User: Here is the target, a phage tail assembly chaperone protein (E, or 41 or 14) from Betaproteobacteria: MKTYTLSFPVNAPDGGTITELTLRRLKAKEMKAVDLSPADGKVGGILKYVAIMSNVPLAVMDELDAADALQIVGEAADFLAPGTGATPSS

And the starting nanobody: QVKLQESGGGLVQPGESLTLSCAVSVRGMKLLTLGWYRQAPGKQREMVASIILDLGTNYLDSVKGRFTVSRDNTKNTVKLQMNSLKPEDTAIYYCNAFVWHRGNVYDYWGQGTQVTVSS

Modelled complex:
Amino acid sequence: MKTYTLSFPVNAPDGGTITELTLRRLKAKEMKAVDLSPADGKVGGILKYVAIMSNVPLAVMDELDAADALQIVGEAADFLAPGTGATPSS
Amino acid sequence: QVKLQESGGGLVQPGESLTLSCAVSVRGMKLLTLGWYRQAPGKQREMVASIILDLGTNYLDSVKGRFTVSRDNTKNTVKLQMNSLKPEDTAIYYCNAFVWHRGNVYDYWGQGTQVTVSS
């Protein structure tokens, strides 16, 4: 698991404040369950995976500051799998 | 550095198939998505097929079930298998890499390859 601390905390739908996102690895069934749409855009599609990895509602992703959203997509890419010829993990 | 090198375009008849390939080299950056976009004359560029975080795939609705995007297990290559081609699929097809670097995201594009489906 890996924890990312938000620079700009967000309110949860249940009334709490989210100050960090804790990313876990996905199971194959969770990967297959994500329903992607052309309307998601590139970042939006990635944030659907982040919501599952962090066990927060997708609506929380919509409330992230843009700086936090960009950082978390980089953290998610690093955590899940190295890209083809992308950044080294070690 | 990002390098994108496309191949596989051509002229075909309706109902035929083509396979597009894109060799991708990404150094010093995190690869977020790999995929294919297309642009017909007088139209906006549109997403055709994309692989997100090497996990899931996203398709334009009109190509779903006919086109398949995939990666070669042994190389940094993304392929687009295009079956049951229609004249409406005629366009320039672009390989796209969406990358993360130092807190920002960037798009890189190939030069494009023409796919023409005769009417």

Where does it sit?

Advisor: On a mostly helical surface that includes the target's M31, K42, I46, Y49 and D78, along with loop residues such as L36 and S37. The nanobody uses all three CDRs and some framework, and its numbering is sequential along the chain. The structures and effects on binding are a prediction model's presumably reasonable guesses, not measurements. Each variant is built on and compared with the reference, the best design so far.

User: What does D54->T/L55->H in CDR2 do?

Advisor: The predicted effect is neutral. Binder position 54 gains contact with the target's A81. Position 55 trades the target's Y49 and L80 for A28 and K32, keeping M31, while binder G56 loses its backbone hydrogen bond to Y49. Gains and losses may cancel.

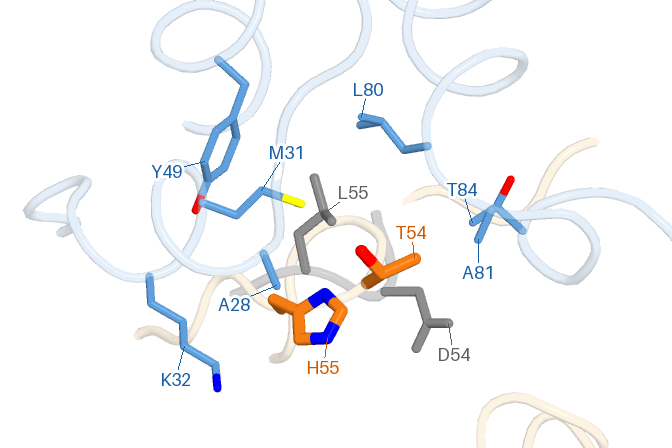
D54->T/L55->H near target A28, M31, K32 and A81, with old side chains gray, new ones orange and target residues blue. Here and below, any dashes link polar atoms that lie close in one sampled model; the text counts only contacts that most of the models share.

User: And D54->T alone?

Advisor: It ranks about the same. The aspartate has no steady partner, and threonine only grazes the target's L80, so little seems to depend on this side chain. The starting design remains the reference.

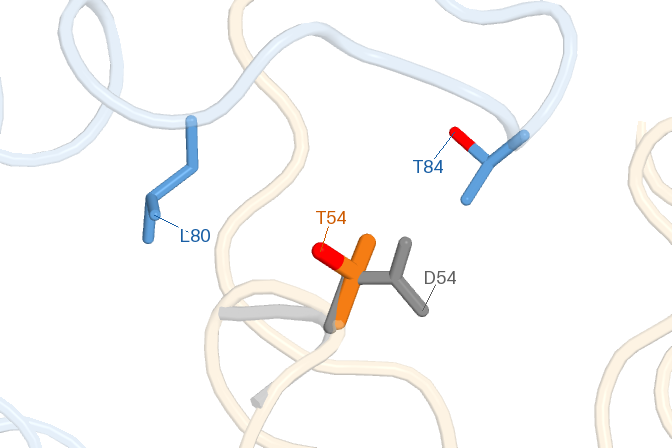
D54->T with target L80 and T84.

User: What about K30->M/I52->V, in CDR1 and CDR2?

Advisor: Predicted affinity rises, making this the new reference. Position 30 gives up a salt bridge to the target's D78 and a hydrogen bond to the G74 backbone, and instead lies against A77 and D78. The smaller V52 keeps isoleucine's hydrophobic contacts with target L36, I46 and Y49. The salt bridge appears dispensable, but neither change can be credited alone.

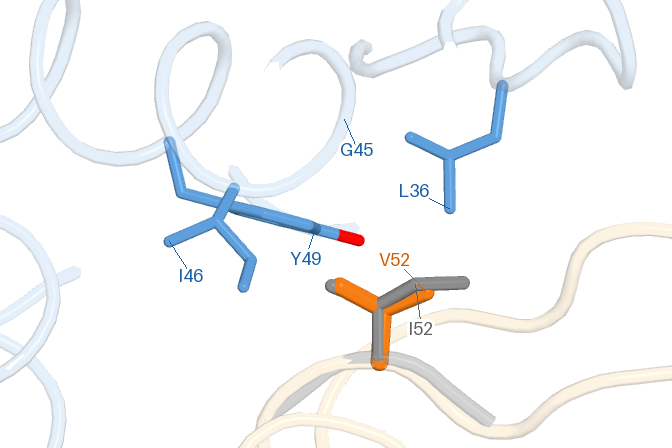
I52->V among target L36, I46 and Y49.

User: How does V52->F/N58->T in CDR2 fare?

Advisor: Predicted affinity holds roughly steady, so the reference stays. F52 leaves the target's L36 and reaches M31 and A77, while binder L53 shifts from I46 and Y49 toward L80 and A81. T58 still touches target L36, S37 and P38, but lacks asparagine's hydrogen bond to the S37 backbone.

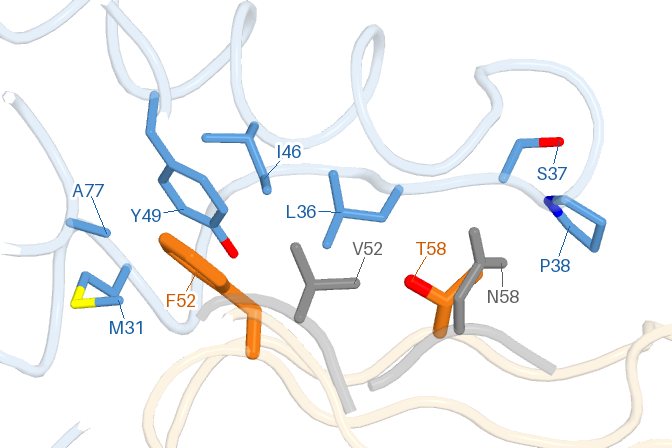
V52->F/N58->T with target M31, L36, S37, P38, I46 and Y49.

User: And N58->F with G103->T in CDR3?

Advisor: That ranks far worse. F58 retains only the target's L36, losing S37, P38 and the hydrogen bond, and binder L55 and G56 let go of Y49. Like glycine, T103 just brushes target L70 and Q71. An aromatic ring may fit poorly against the S37 loop, though replacing the flexible glycine could also cost something.

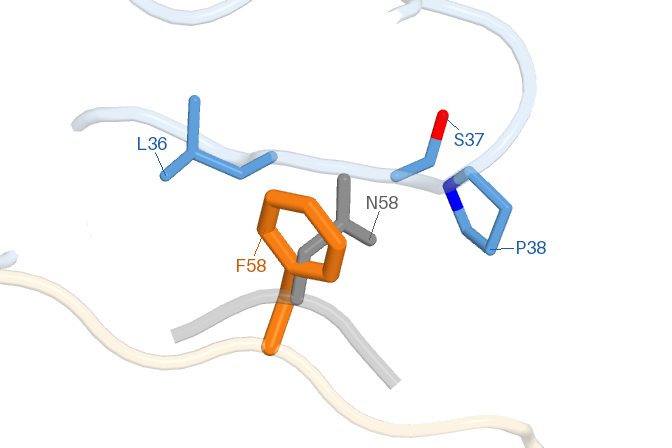
N58->F beside target L36, S37 and P38.

User: What happens with N58->D and, in CDR3, D107->Q?

Advisor: The predicted effect is strongly negative. The complex cannot be modelled with confidence, so the new contacts are unknown. In the reference, N58 bonds to the target's S37 backbone and D107 forms a salt bridge with its K42. Aspartate lacks asparagine's hydrogen-bond donor and glutamine lacks the charge, so either could be responsible.

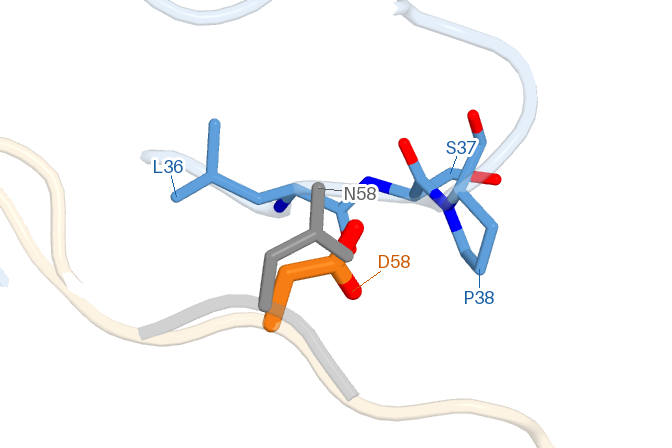
N58->D laid onto the reference pose, near target L36, S37 and P38.

User: What about V52->M/D107->W?

Advisor: Predicted affinity falls sharply, again without a reliable binding arrangement. Methionine lengthens the side chain that faces the target's L36, I46 and Y49, and tryptophan cannot form a salt bridge with K42. Losing the acid at 107 is common to this variant and the previous one, which makes it a suspect.

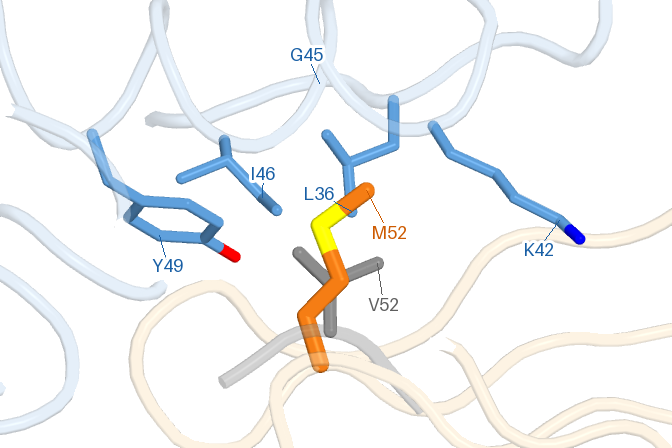
V52->M laid onto the reference pose, near target L36, K42, I46 and Y49.

User: What does L55->H do by itself?

Advisor: The ranking is essentially unchanged, and leucine stays. Histidine keeps the target's M31 but drops Y49, and binder G56 loses its bond to Y49 too. Binder W100 picks up target Q71, which may compensate.

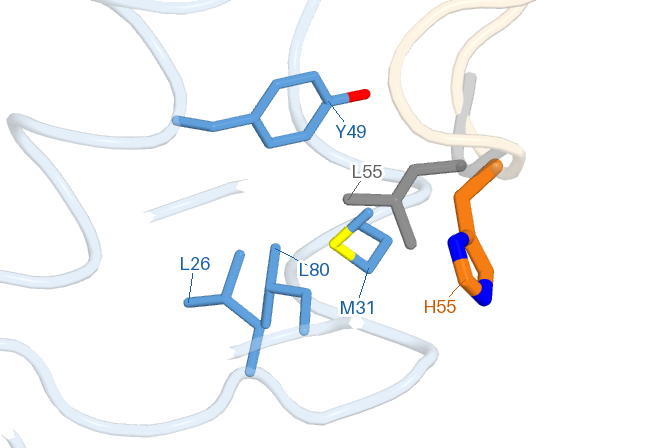
L55->H with target M31, Y49 and L80.

User: And M30->N/D54->T?

Advisor: This is expected to help, and it becomes the reference. Where methionine only rested against the target's A77 and D78, N30 hydrogen-bonds to D78 and T84, a good match for a small amide. T54 skims target M31 and A81. Binder L53 gains M31, L55 moves from Y49 to A28, and the G103 backbone bonds to Q71, while the bonds from binder Y37 to K42 and G56 to Y49 disappear. Since D54->T was neutral earlier, N30 is the likelier cause, though it is not tested alone.

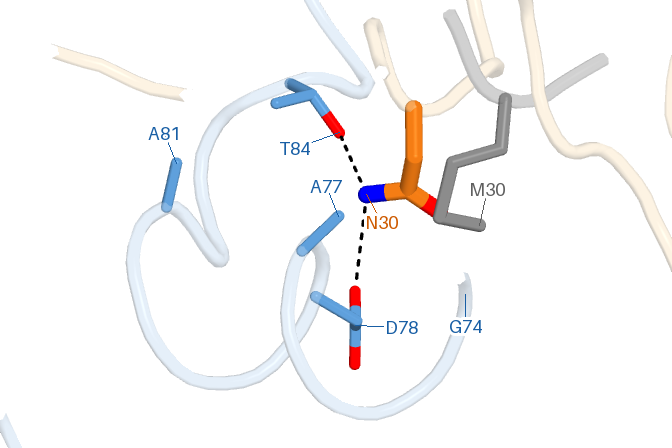
M30->N with target A77, D78 and T84.

User: How about V26->T/G56->Y, in CDR1 and CDR2?

Advisor: It ranks much worse. T26 goes from no steady contact to grazing the target's A86. Y56 presses against target M31, where glycine lay lightly by M31, L36 and Y49. Binder N30 loses its bond to T84 and L55 loses A28, so the bulky ring may be displacing the loops.

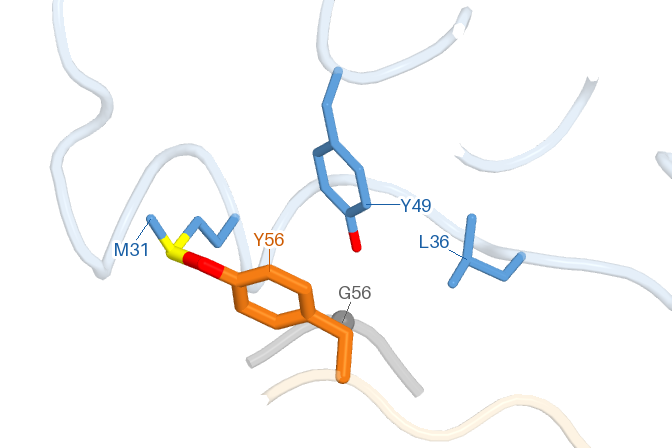
G56->Y near target M31, L36 and Y49.

User: What is the effect of N30->K/N58->D?

Advisor: The predicted effect is very negative. K30 recovers the salt bridge with the target's D78 and the bond to the G74 backbone, but gives up T84. D58 stays against target L36, S37 and P38 without bonding to S37. Binder L53, L55 and G103 also lose their recently gained contacts. Placing a charge by that target loop may be costly, but the two changes cannot be separated.

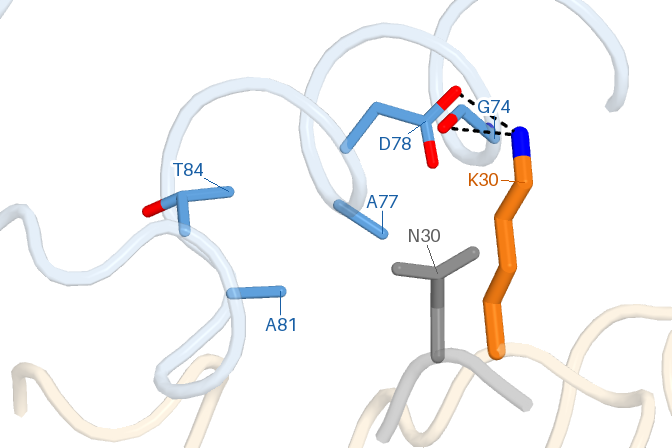
N30->K with target G74, A77, D78 and T84.

User: And T33->F/G103->L, in CDR1 and CDR3?

Advisor: This is expected to hurt a lot. F33 leans on the target's K42, which threonine hardly reached, and L103 keeps the backbone bond to Q71. However, binder L32 loses target V73, L53 loses M31, and N30 sits less snugly against D78. Added bulk at either position may disturb the surrounding fit.

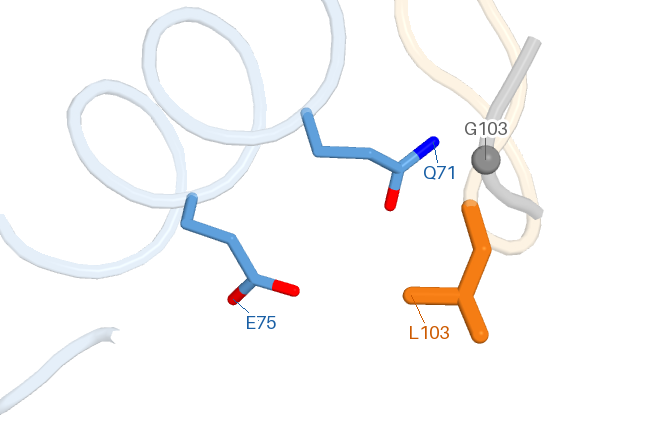
G103->L near target Q71 and E75.

User: What if V52->I restores the starting residue?

Advisor: Predicted affinity falls. Position 52 swaps the target's L36 for I46 and keeps Y49. Binder L55 and G56 return to Y49, but N30 loses T84, L53 loses M31 and L55 loses A28. This single change shows that valine is preferred here, perhaps because the extra carbon shifts how the loops settle. Size alone is no rule, since phenylalanine was tolerated alongside T58.

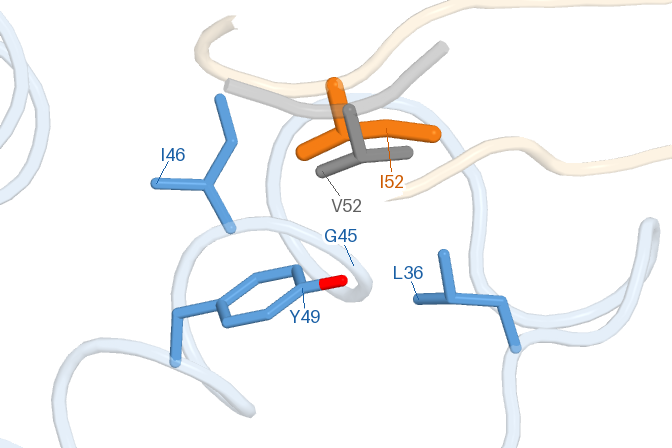
V52->I among target L36, I46 and Y49.

User: What does L55->H do on the current reference?

Advisor: It ranks better and is carried forward. Histidine keeps leucine's contacts with the target's A28 and M31 and adds K32, while binder G28 gains a backbone-to-backbone hydrogen bond with target T84. Position 55 has already left Y49, so histidine may now have less to lose than in its two neutral appearances.

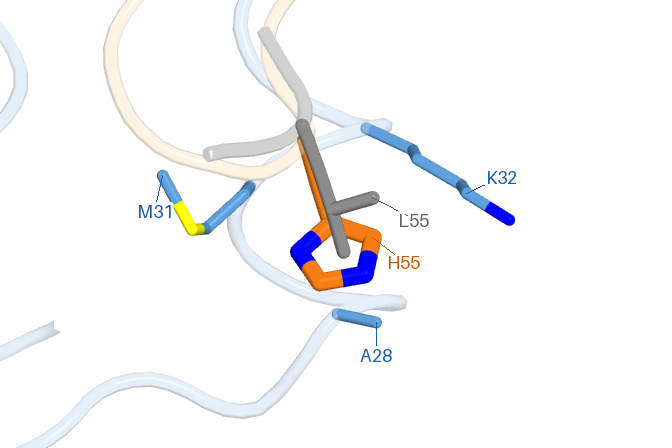
L55->H against target A28, M31 and K32.

User: What about T57->S/D107->E, in CDR2 and CDR3?

Advisor: The predicted effect is negative. Position 57 still just touches the target's L36, and E107 keeps the salt bridge with K42. Yet binder G28 loses its bond to T84, and W100 loses its bond to the L70 backbone, resting against L70 and Q71 instead. The longer acid may shift CDR3, although serine could contribute.

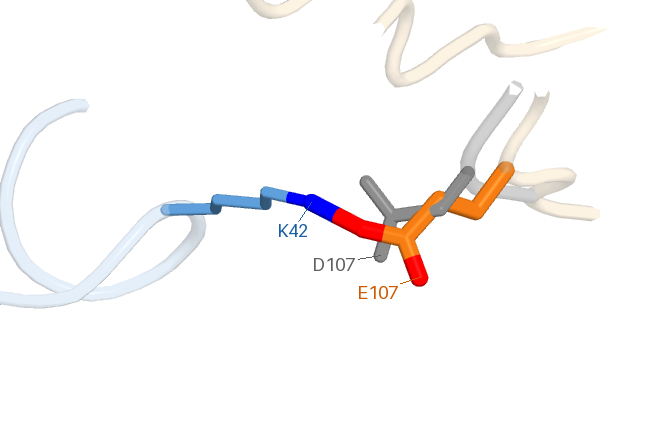
D107->E with target K42.

User: And G28->N/Y59->V, in CDR1 and CDR2?

Advisor: That ranks worse. N28 has no steady contact, so glycine's backbone bond to the target's T84 is gone. Position 59 is only marginally in touch with target P38 before and after. Glycine may permit a backbone shape that reaches T84, but the loss of tyrosine could matter too.

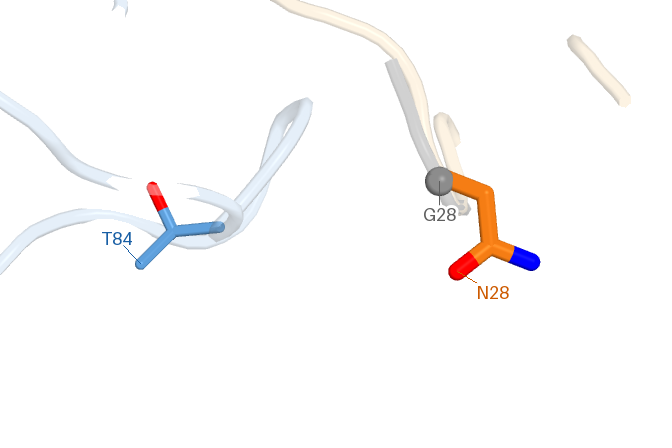
G28->N near target T84.

User: How does N30->K with W100->D in CDR3 come out?

Advisor: Predicted affinity falls steeply. K30 touches the target's D78 without asparagine's hydrogen bond. D100 stays by target G74 but loses tryptophan's bond to the L70 backbone, which aspartate has no side-chain donor to replace. Binder G28 also loses T84, and N58 loses P38.

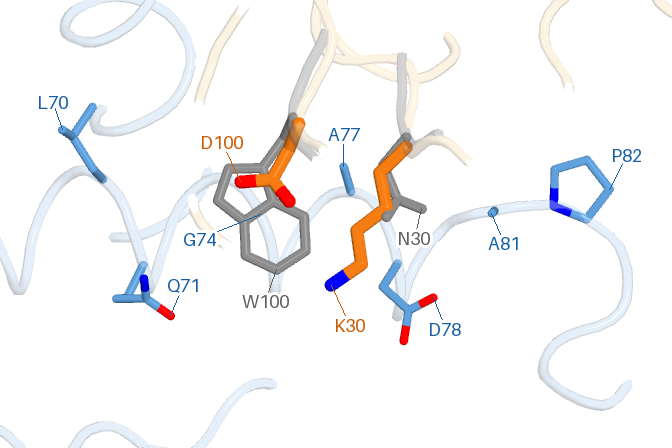
N30->K/W100->D with target L70, G74 and D78.

User: And N30->K/T33->I, both in CDR1?

Advisor: The pair is expected to hurt. K30 forms the salt bridge with the target's D78 and bonds to the G74 backbone, and I33 makes firmer contact than threonine with K42 and I46. Binder G28 loses its bond to T84, but the contacts otherwise look favorable and do not fully explain the result.

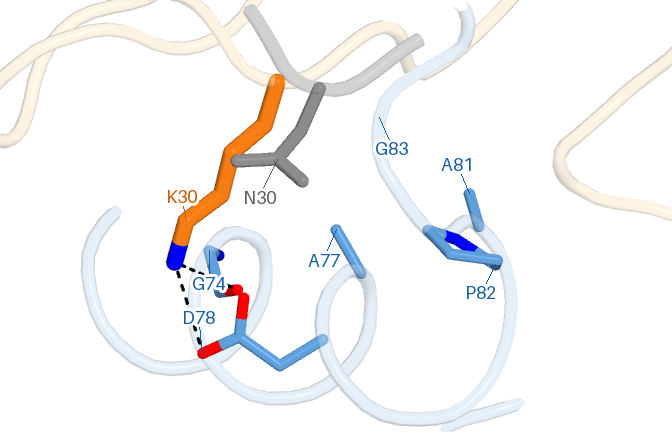
N30->K with target G74, A77 and D78.

User: Which design is best overall?

Advisor: The one carrying K30->N/I52->V/D54->T/L55->H. It ranks far better than the start, and its interface is predicted with confidence: QVKLQESGGGLVQPGESLTLSCAVSVRGMNLLTLGWYRQAPGKQREMVASIVLTHGTNYLDSVKGRFTVSRDNTKNTVKLQMNSLKPEDTAIYYCNAFVWHRGNVYDYWGQGTQVTVSS

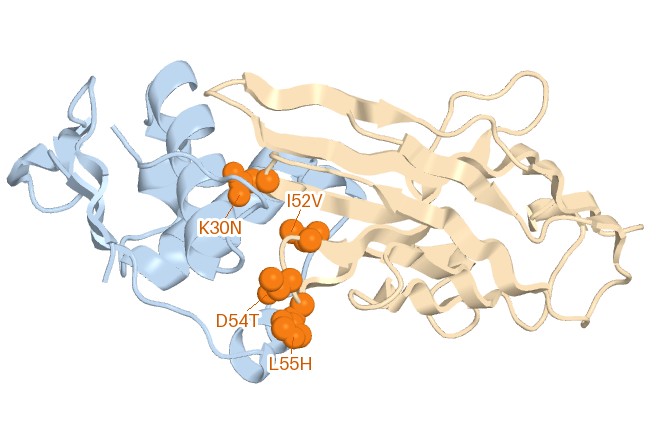
The final complex, with the target pale blue, the binder pale orange and side chains that differ from the start as orange spheres.

User: So what does this target want from a binder?

Advisor: The predictions favor a hydrophobic center with well-placed polar groups around it. Binder L32, V52 and L53 cover the target's patch of M31, L36, I46, Y49, V73 and A77, with valine preferred over isoleucine at 52. The target's K42 is met by the acid of binder D107, a hydrogen bond from N96, and the rings of Y37 and F98. These binder residues, with M47 on target P38 and V105 on L70, are present throughout the best designs, though only D107 among them is varied.

At the edges, the predictions favor hydrogen-bonding side chains: binder N30 for the target's D78, N58 for the S37 backbone and W100 for the L70 backbone. Threonine is tolerated at 58 alongside F52. Histidine at 55 suits target A28, M31 and K32, but its benefit appears only with N30, V52 and T54 in place. Glycine at binder position 28 appears to suit the backbone bond to T84.

They disfavor returning to lysine at 30, adding bulk at 33, 56 or 103, placing aspartate or phenylalanine at 58, and replacing G28, W100 or D107. Those warnings all come from paired changes, so the blame on any one residue remains an inference.